Mutating a minibinder against a bacterial zinc-binding dehydrogenase

Target sequence, possibly one domain of the enzyme: FMIDPGHEAANPLQPGPHRPVPLAGKRVLVNGAAGGAGHFAMQLAKWQGAEVIAVAAGRHEAFLRQLGADSVIDYTTAAVEETVRDLDLVIDAP

Starting binder, 89 residues: SRRAIVEIRTTVDEETLEVILAARVTIEDEEGVSTPELNARQPLSEGREEFSERAKGIAIFLLRAMGFSNITFERDGNIITIYASDDDQ

Backbone model:
């Protein structure tokens, strides 16, 4: 039994055009973005208007971009601290 | 001033042996804006209570980043409710 069998909307968390977005202009990195807590963190940060940088193994990139990640870093091929600059928030969700 | 309410609940999908976390965030400033229901999953073997506690921590962290300074929470079984305001109290 699936919890949410008809829930397929892309970018369901995109804010509406007339709503305040408290994290607009903020760069939020989500470490462990492919895990359950990471998925939650990404959705909430994106709902708040953030630029979301997801850190996960590369096989997850298409899925994470569908969830609203603005960029995806494959930690298996790159050192995250050498790849990104000027982060406002880091969420550690592995 | 703004207020926020975050409700986090978990259930177990016994066919897949996963914990399903469902959350809803409401920001009550001028018009009251709520998320759709947010859903996330992790294997039951990684811990149901750990999943909900981590989600609570992430929600509180993000609420603070959004400017909410007065944050409390309560737990009733599998439901965690977080209350936040940006009023200086």
């Amino acid at each position: 039994f699936m919890i949410d069998p008809g829930h397929e909307a892309a970018n369901p968390l995109q804010p509406g055009p007339h709503r305040p977005v408290p994290l607009a202009g903020k760069r939020v990195l989500v470490n462990g973005a492919a895990g359950g807590a990471g998925h939650f963190a990404m959705q909430l940060a994106k709902w708040q208007g953030a630029e979301v940088i997801a850190v996960a193994a590369g096989r997850h990139e298409a899925f994470l971009r569908q969830l609203g990640a603005d960029s995806v870093i494959d930690y298996t091929t790159a050192a995250v601290e050498e790849t990104v600059r000027d982060l406002d928030l880091v969420i550690d969700a592995p | 001033s703004r207020r926020a309410i975050v409700e986090i609940r978990t259930t177990v999908d016994e066919e897949t042996l996963e914990v399903i976390l469902a959350a809803r965030v409401t920001i009550e400033d001028e018009e009251g804006v709520s998320t759709p229901e947010l859903n996330a999953r992790q294997p039951l073997s990684e811990g149901r209570e750990e999943f909900s506690e981590r989600a609570k921590g992430i929600a509180i962290f993000l609420l603070r980043a959004m400017g909410f300074s007065n944050i409390t929470f309560e737990r009733d079984g599998n439901i965690i409710t977080i209350y936040a305001s940006d009023d200086d109290q």

The site centred on a target helix running through G36, A37, F40, Q43, L44 and W47, flanked by a strand bearing L89 and I91 and a loop bearing P22 and L23. The binder met it with its second and third strands and its first helix. All structures and outcomes here were predicted by computation, and none was measured in an experiment.

1. The mutation was L to R at position 38, in the binder's third strand, where leucine grazed target F40 and Q43. The predicted effect was strongly negative. No reliable binding arrangement emerged, perhaps because a long, charged side chain suited the surroundings of F40 poorly.

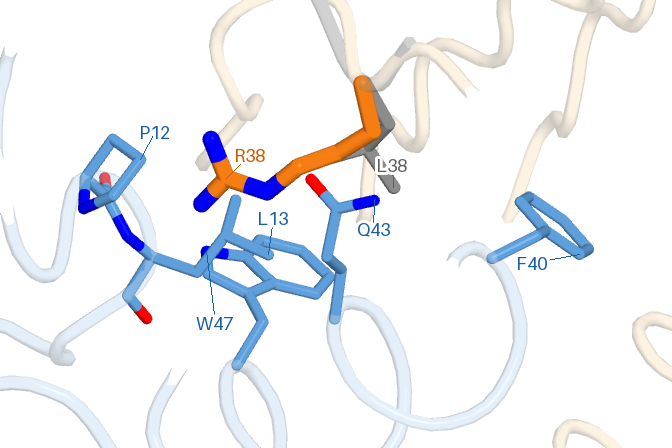
L to R at position 38 near target F40, Q43 and W47, with the old side chain gray, the new one orange and target residues blue. Throughout, dashed lines are the polar contacts of just the one model drawn; a bond that most other predictions lack is treated as absent in the text.

2. This mutant combined N to E at position 39, A to E at position 59 and L to S at position 62. Binder N39 had made a backbone hydrogen bond to target Q43, while A59 lay against F40 and L62 against L44 and I91. It ranked far worse than the start and could not be placed confidently. Putting polar groups on the helix's hydrophobic face was a plausible cause, though no single mutation could be blamed.

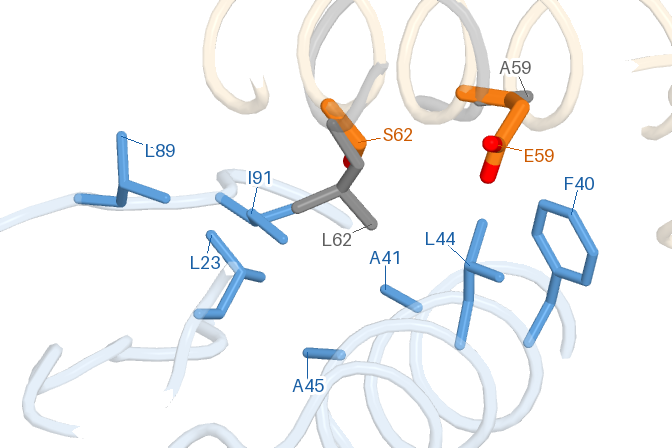
L to S at position 62 and A to E at position 59, with target F40, L44 and I91.

3. F to G at position 51 removed a ring on the binder helix that covered target G36 and A37. The mutant came out behind in the prediction, with its placement uncertain. Such small target residues probably left room that a large side chain could fill, and glycine also tends to destabilize helices.

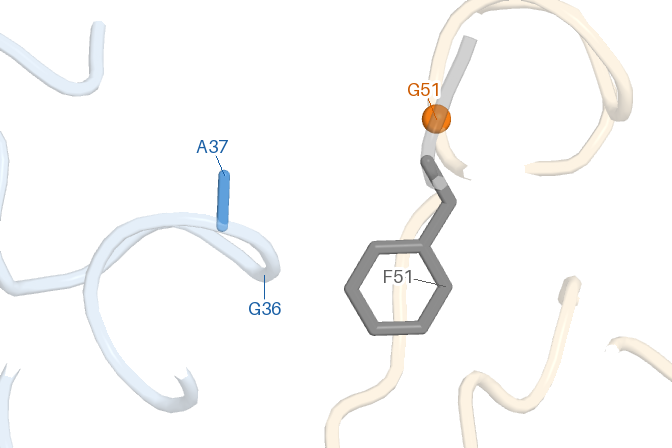
F to G at position 51, beside target G36 and A37.

4. E to D at position 15 shortened a binder loop residue that had no consistent target contact. The ranking was essentially unchanged. Aspartate kept the charge and also stayed clear of the target. Although binder L38 picked up target L44, the starting sequence remained the best design so far.

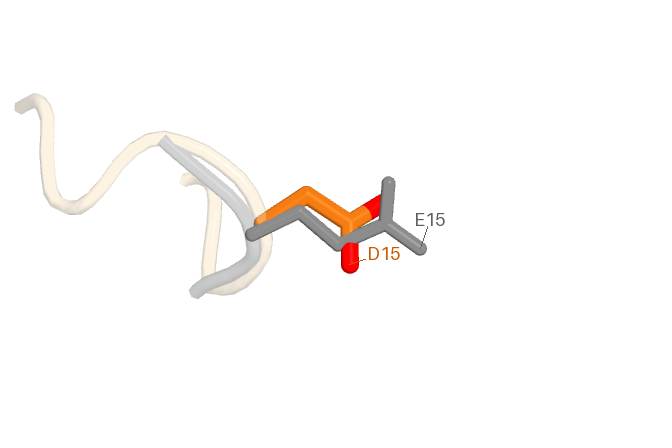
E to D at position 15, with no target residue near enough to draw.

5. N to P at position 39 altered the third-strand residue whose backbone bonded to target Q43. The predicted effect was positive, and this became the best design so far. The bond survived, presumably through the carbonyl, since proline has no amide hydrogen. Binder P36 gained target W47, L38 gained L44 and A40 moved from G36 to H39, while V25 and I27 lost W47. Proline may have held the strand in a favorable shape.

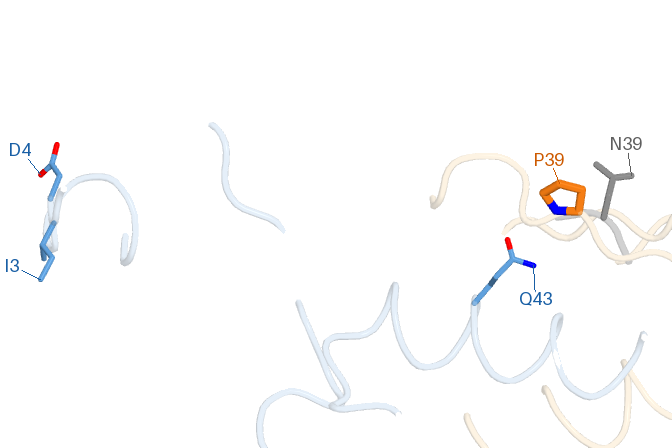
N to P at position 39, with target Q43, I3 and D4.

6. Next came A to S at position 40, E to I at position 50 and A to V at position 65. Binder A40 had rested on target H39 and F40, and A65 on L89; E50 had no steady partner. The mutant ranked worse. S40 kept F40 and hydrogen-bonded to the backbone of G36, V65 kept L89, and I50 found no partner. Binder V25 and I27 regained W47, but R41 lost its backbone bond to target H39. That loss may have mattered, but the mutations were not tested separately.

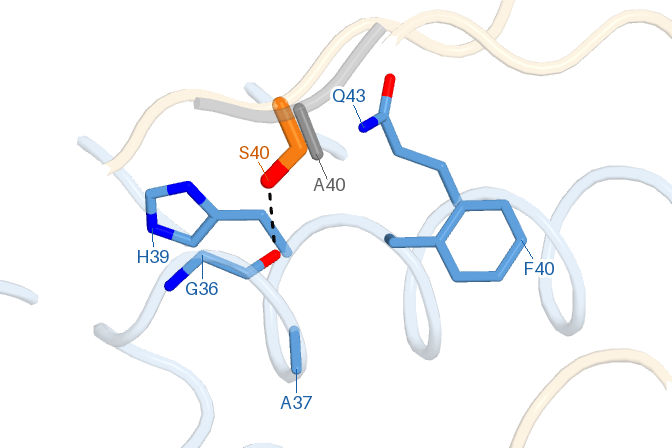
A to S at position 40, with target G36, H39 and F40.

7. F to Y at position 73 added a hydroxyl in the binder's fourth strand, at a residue with no lasting target contact. This came out far behind in the prediction. Tyrosine made no contact either, yet the binder shifted: P36 lost target W47 and R41 its bond to H39, while V25 and I27 gained W47 and A59 gained F40. The effect was presumably indirect, through the binder's own packing.

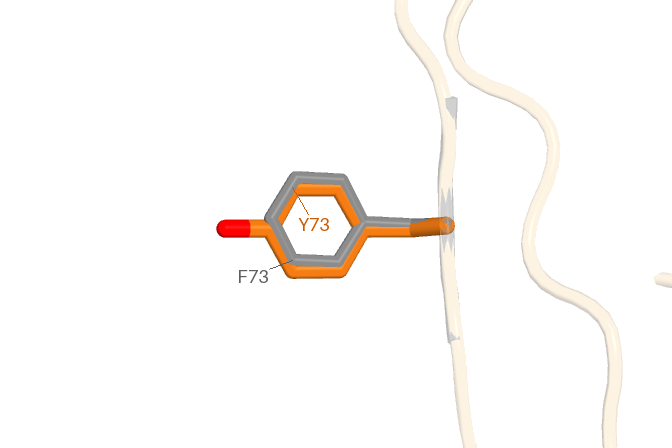
F to Y at position 73, with no target residue within drawing range.

8. F to Q at position 61 replaced a ring on the binder helix that lay over target L89 and I91. The predicted effect was negative. Glutamine only brushed L89, V90 and I91, and among other rearrangements binder R41 lost its bond to target H39. A flexible polar group was probably a poor cover for this hydrophobic strand.

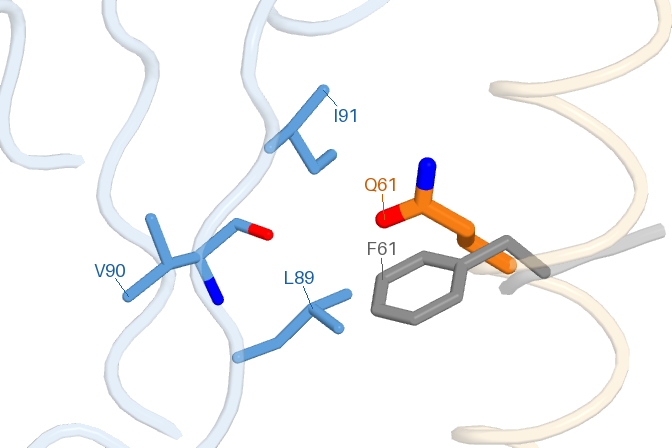
F to Q at position 61, facing target L89, V90 and I91.

9. S to Q at position 34 lengthened a third-strand binder residue that just reached target W47. The mutant ranked worse. Glutamine touched W47 just as lightly, so the contacts offered no explanation.

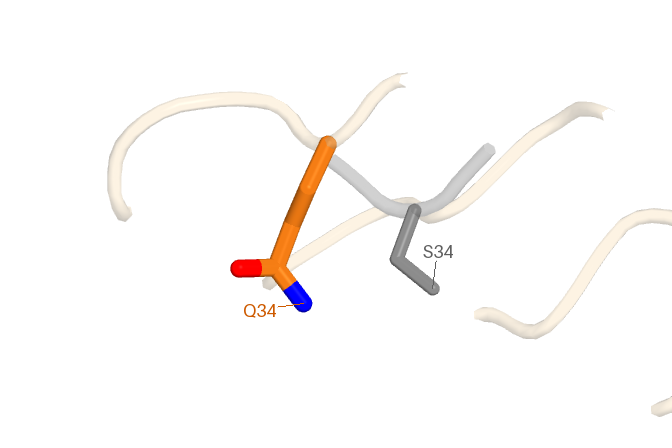
S to Q at position 34, with no target residue close enough to show.

10. Here S to Q at position 34 and F to Y at position 73 were joined by R to S at position 54. Binder S34 had skimmed target W47 and F73 had no steady contact, while R54, in the helix, lay against A37 and A93 and hydrogen-bonded to the backbone of P94. The mutant came out ahead in the prediction, and all three mutations were carried forward. S54 merely grazed A37, and contacts at the other two positions were unchanged. Since those two mutations had each been unfavorable alone, the gain pointed to serine or to the combination. Serine was never tried alone, and the contacts did not explain the result.

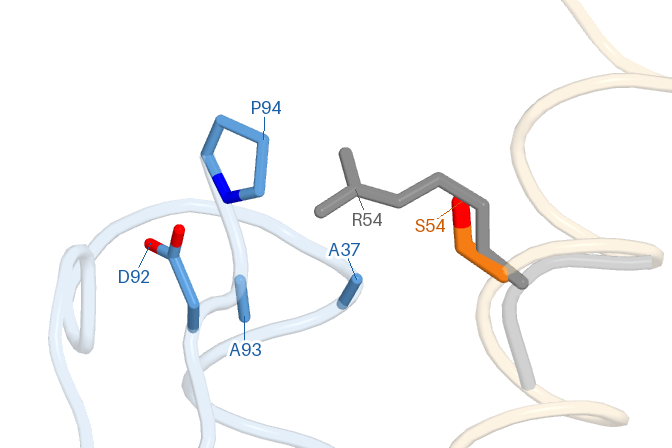
R to S at position 54, with target A37, A93 and P94.

11. P to A at position 36 changed a third-strand binder residue resting on target W47. It ranked better and became the best design so far. Alanine kept that contact as the binder shifted: V25, I27 and Q34 settled against W47, while T35 left it, L21 left F40 and V33 left R19. Removing proline may have freed the strand to fit around the tryptophan.

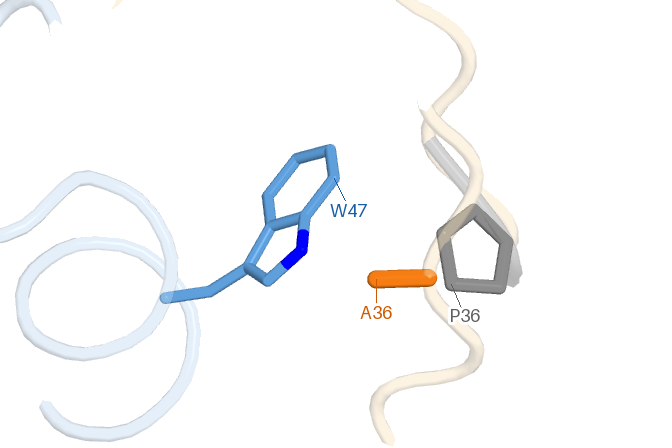
P to A at position 36, against target W47.

12. L to N at position 38 replaced a binder leucine that by now contacted target F40, Q43 and L44. The predicted effect was strongly negative. Asparagine kept only Q43, giving up both hydrophobic partners. Together with the arginine mutant, this suggested a need for a nonpolar side chain here.

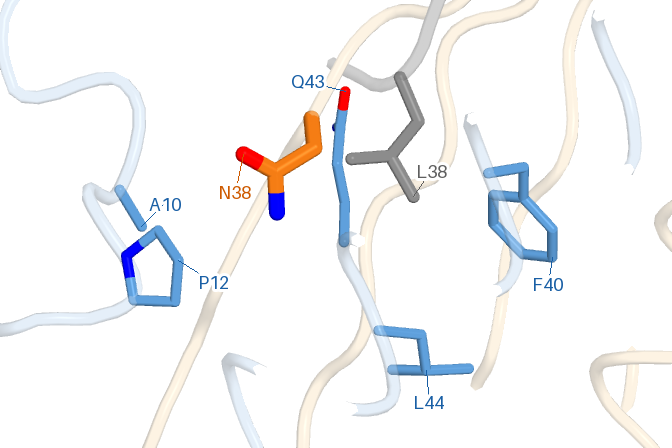
L to N at position 38, with target F40, Q43 and L44.

13. R to E at position 24 reversed a charge in the binder's second strand, at a residue lacking regular target contact. The prediction put it about level with the best design so far, and it was not kept. Glutamate also had no partner, which probably explained the tolerance.

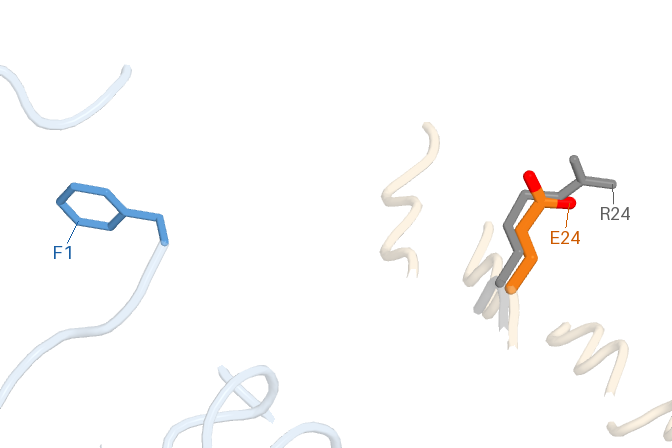
R to E at position 24, with target F1.

14. I to W at position 58 enlarged a residue of the binder helix that touched target A37, F40, A41 and I91. The mutant came out ahead in the prediction and was carried forward. Tryptophan kept A41 and I91 and exchanged A37 and F40 for D92 and A93. Binder L62 also gained A41 and A45, and M66 gained L44. The broad ring seemed to fill the space between the target's helix and strand, seating its neighbours more closely.

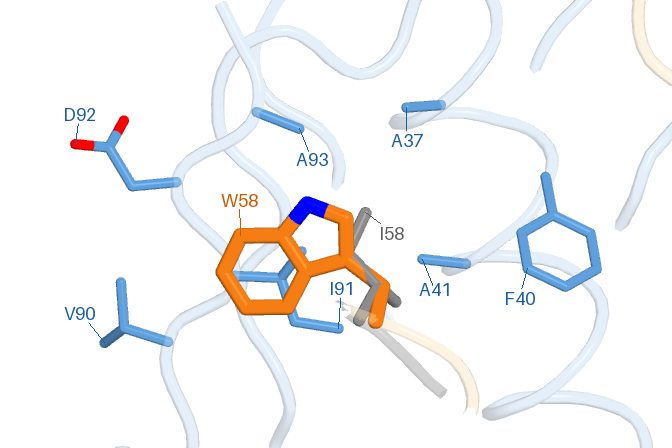
I to W at position 58, with target A41, I91, D92 and A93.

15. Q to M at position 34 changed a binder residue that now lay against target W47 and hydrogen-bonded to Q48. This ranked far worse. Methionine kept W47 and reached R19, but lost the hydrogen bond, the likely cost. Glutamine had lacked that bond when it trailed serine in mutant 9, so its value apparently depended on how the binder sat.

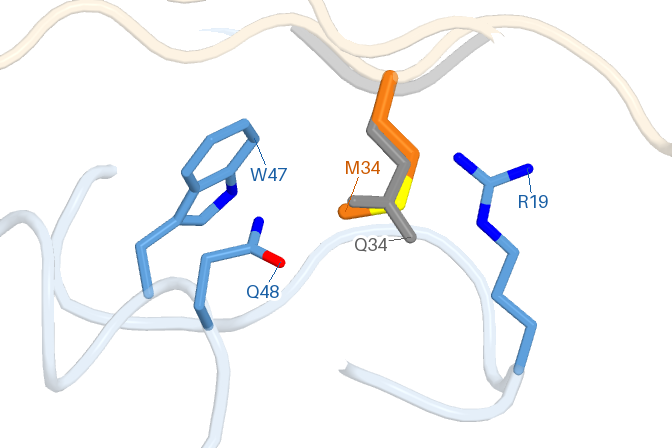
Q to M at position 34, with target R19, W47 and Q48.

16. A to Y at position 59 put a large ring on the binder helix where a methyl group had met target F40. The mutant fell far behind in the prediction, and no dependable complex was obtained. There was probably too little room, which would also fit the glutamate in mutant 2, although that came with other mutations.

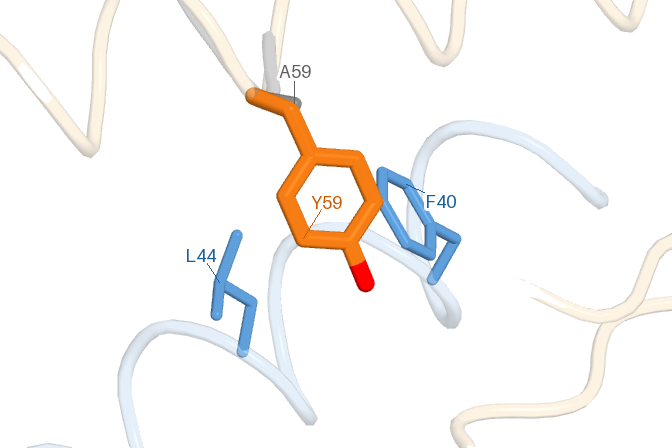
A to Y at position 59, with target F40 and L44.

17. E to W at position 31 changed a binder loop residue that lightly touched target P17, H18 and R19. The predicted effect was neutral, and the mutation was not retained. Tryptophan lay against all of these and P20, and made a backbone hydrogen bond to R19. Why the added contact brought no gain was unclear.

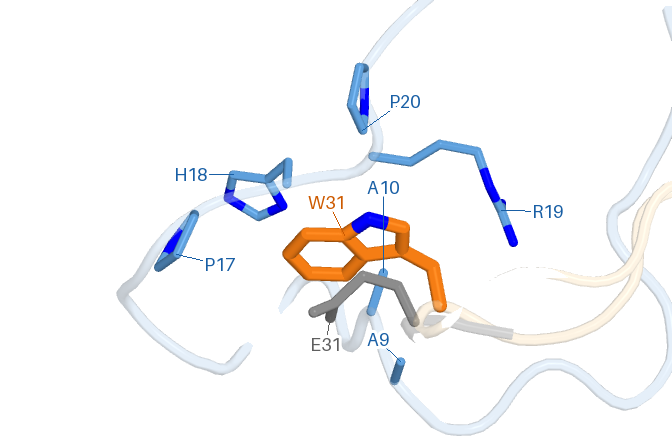
E to W at position 31, along target P17, H18, R19 and P20.

The best design overall was mutant 14, which carried Q34, A36, P39, S54, W58 and Y73. It ranked far better than the start, with a confidently predicted interface.

Final binder sequence: SRRAIVEIRTTVDEETLEVILAARVTIEDEEGVQTAELPARQPLSEGREEFSESAKGWAIFLLRAMGFSNITYERDGNIITIYASDDDQ

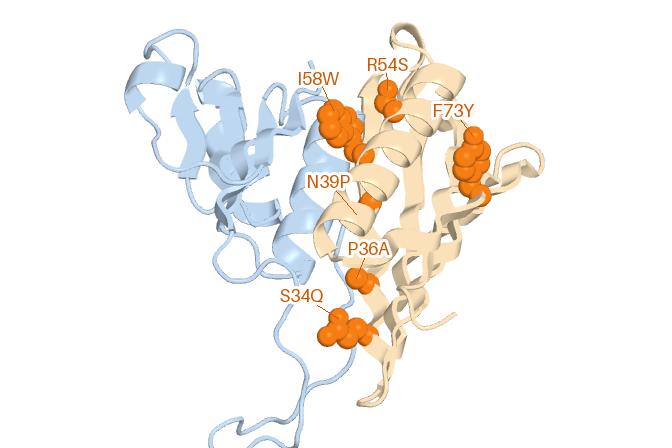
The final complex, with the target pale blue, the binder pale orange and side chains that differ from the start as orange spheres.

The predictions favored a largely hydrophobic grip on the target's helix and adjacent strand. On the binder helix, this meant aromatic rings at position 51 over target G36 and A37, at 58 between A41 and I91, and at 61 over L89 and I91. Small A59 faced target F40, while L62 and M66 covered L44.

On the binder strands, the predictions favored leucine at 38 against target F40 and L44, proline at 39, and V25, I27 and A36 around target W47. Hydrogen bonds ran from the backbones of binder P39 and R41 to target Q43 and H39, and from binder Q34 to target Q48. They disfavored polar side chains at 38 and 61, glycine at 51, bulk at 59, and methionine at 34 once that bond had formed. Q34, S54 and Y73 were favored as a set, so none could be assumed to improve predicted binding alone.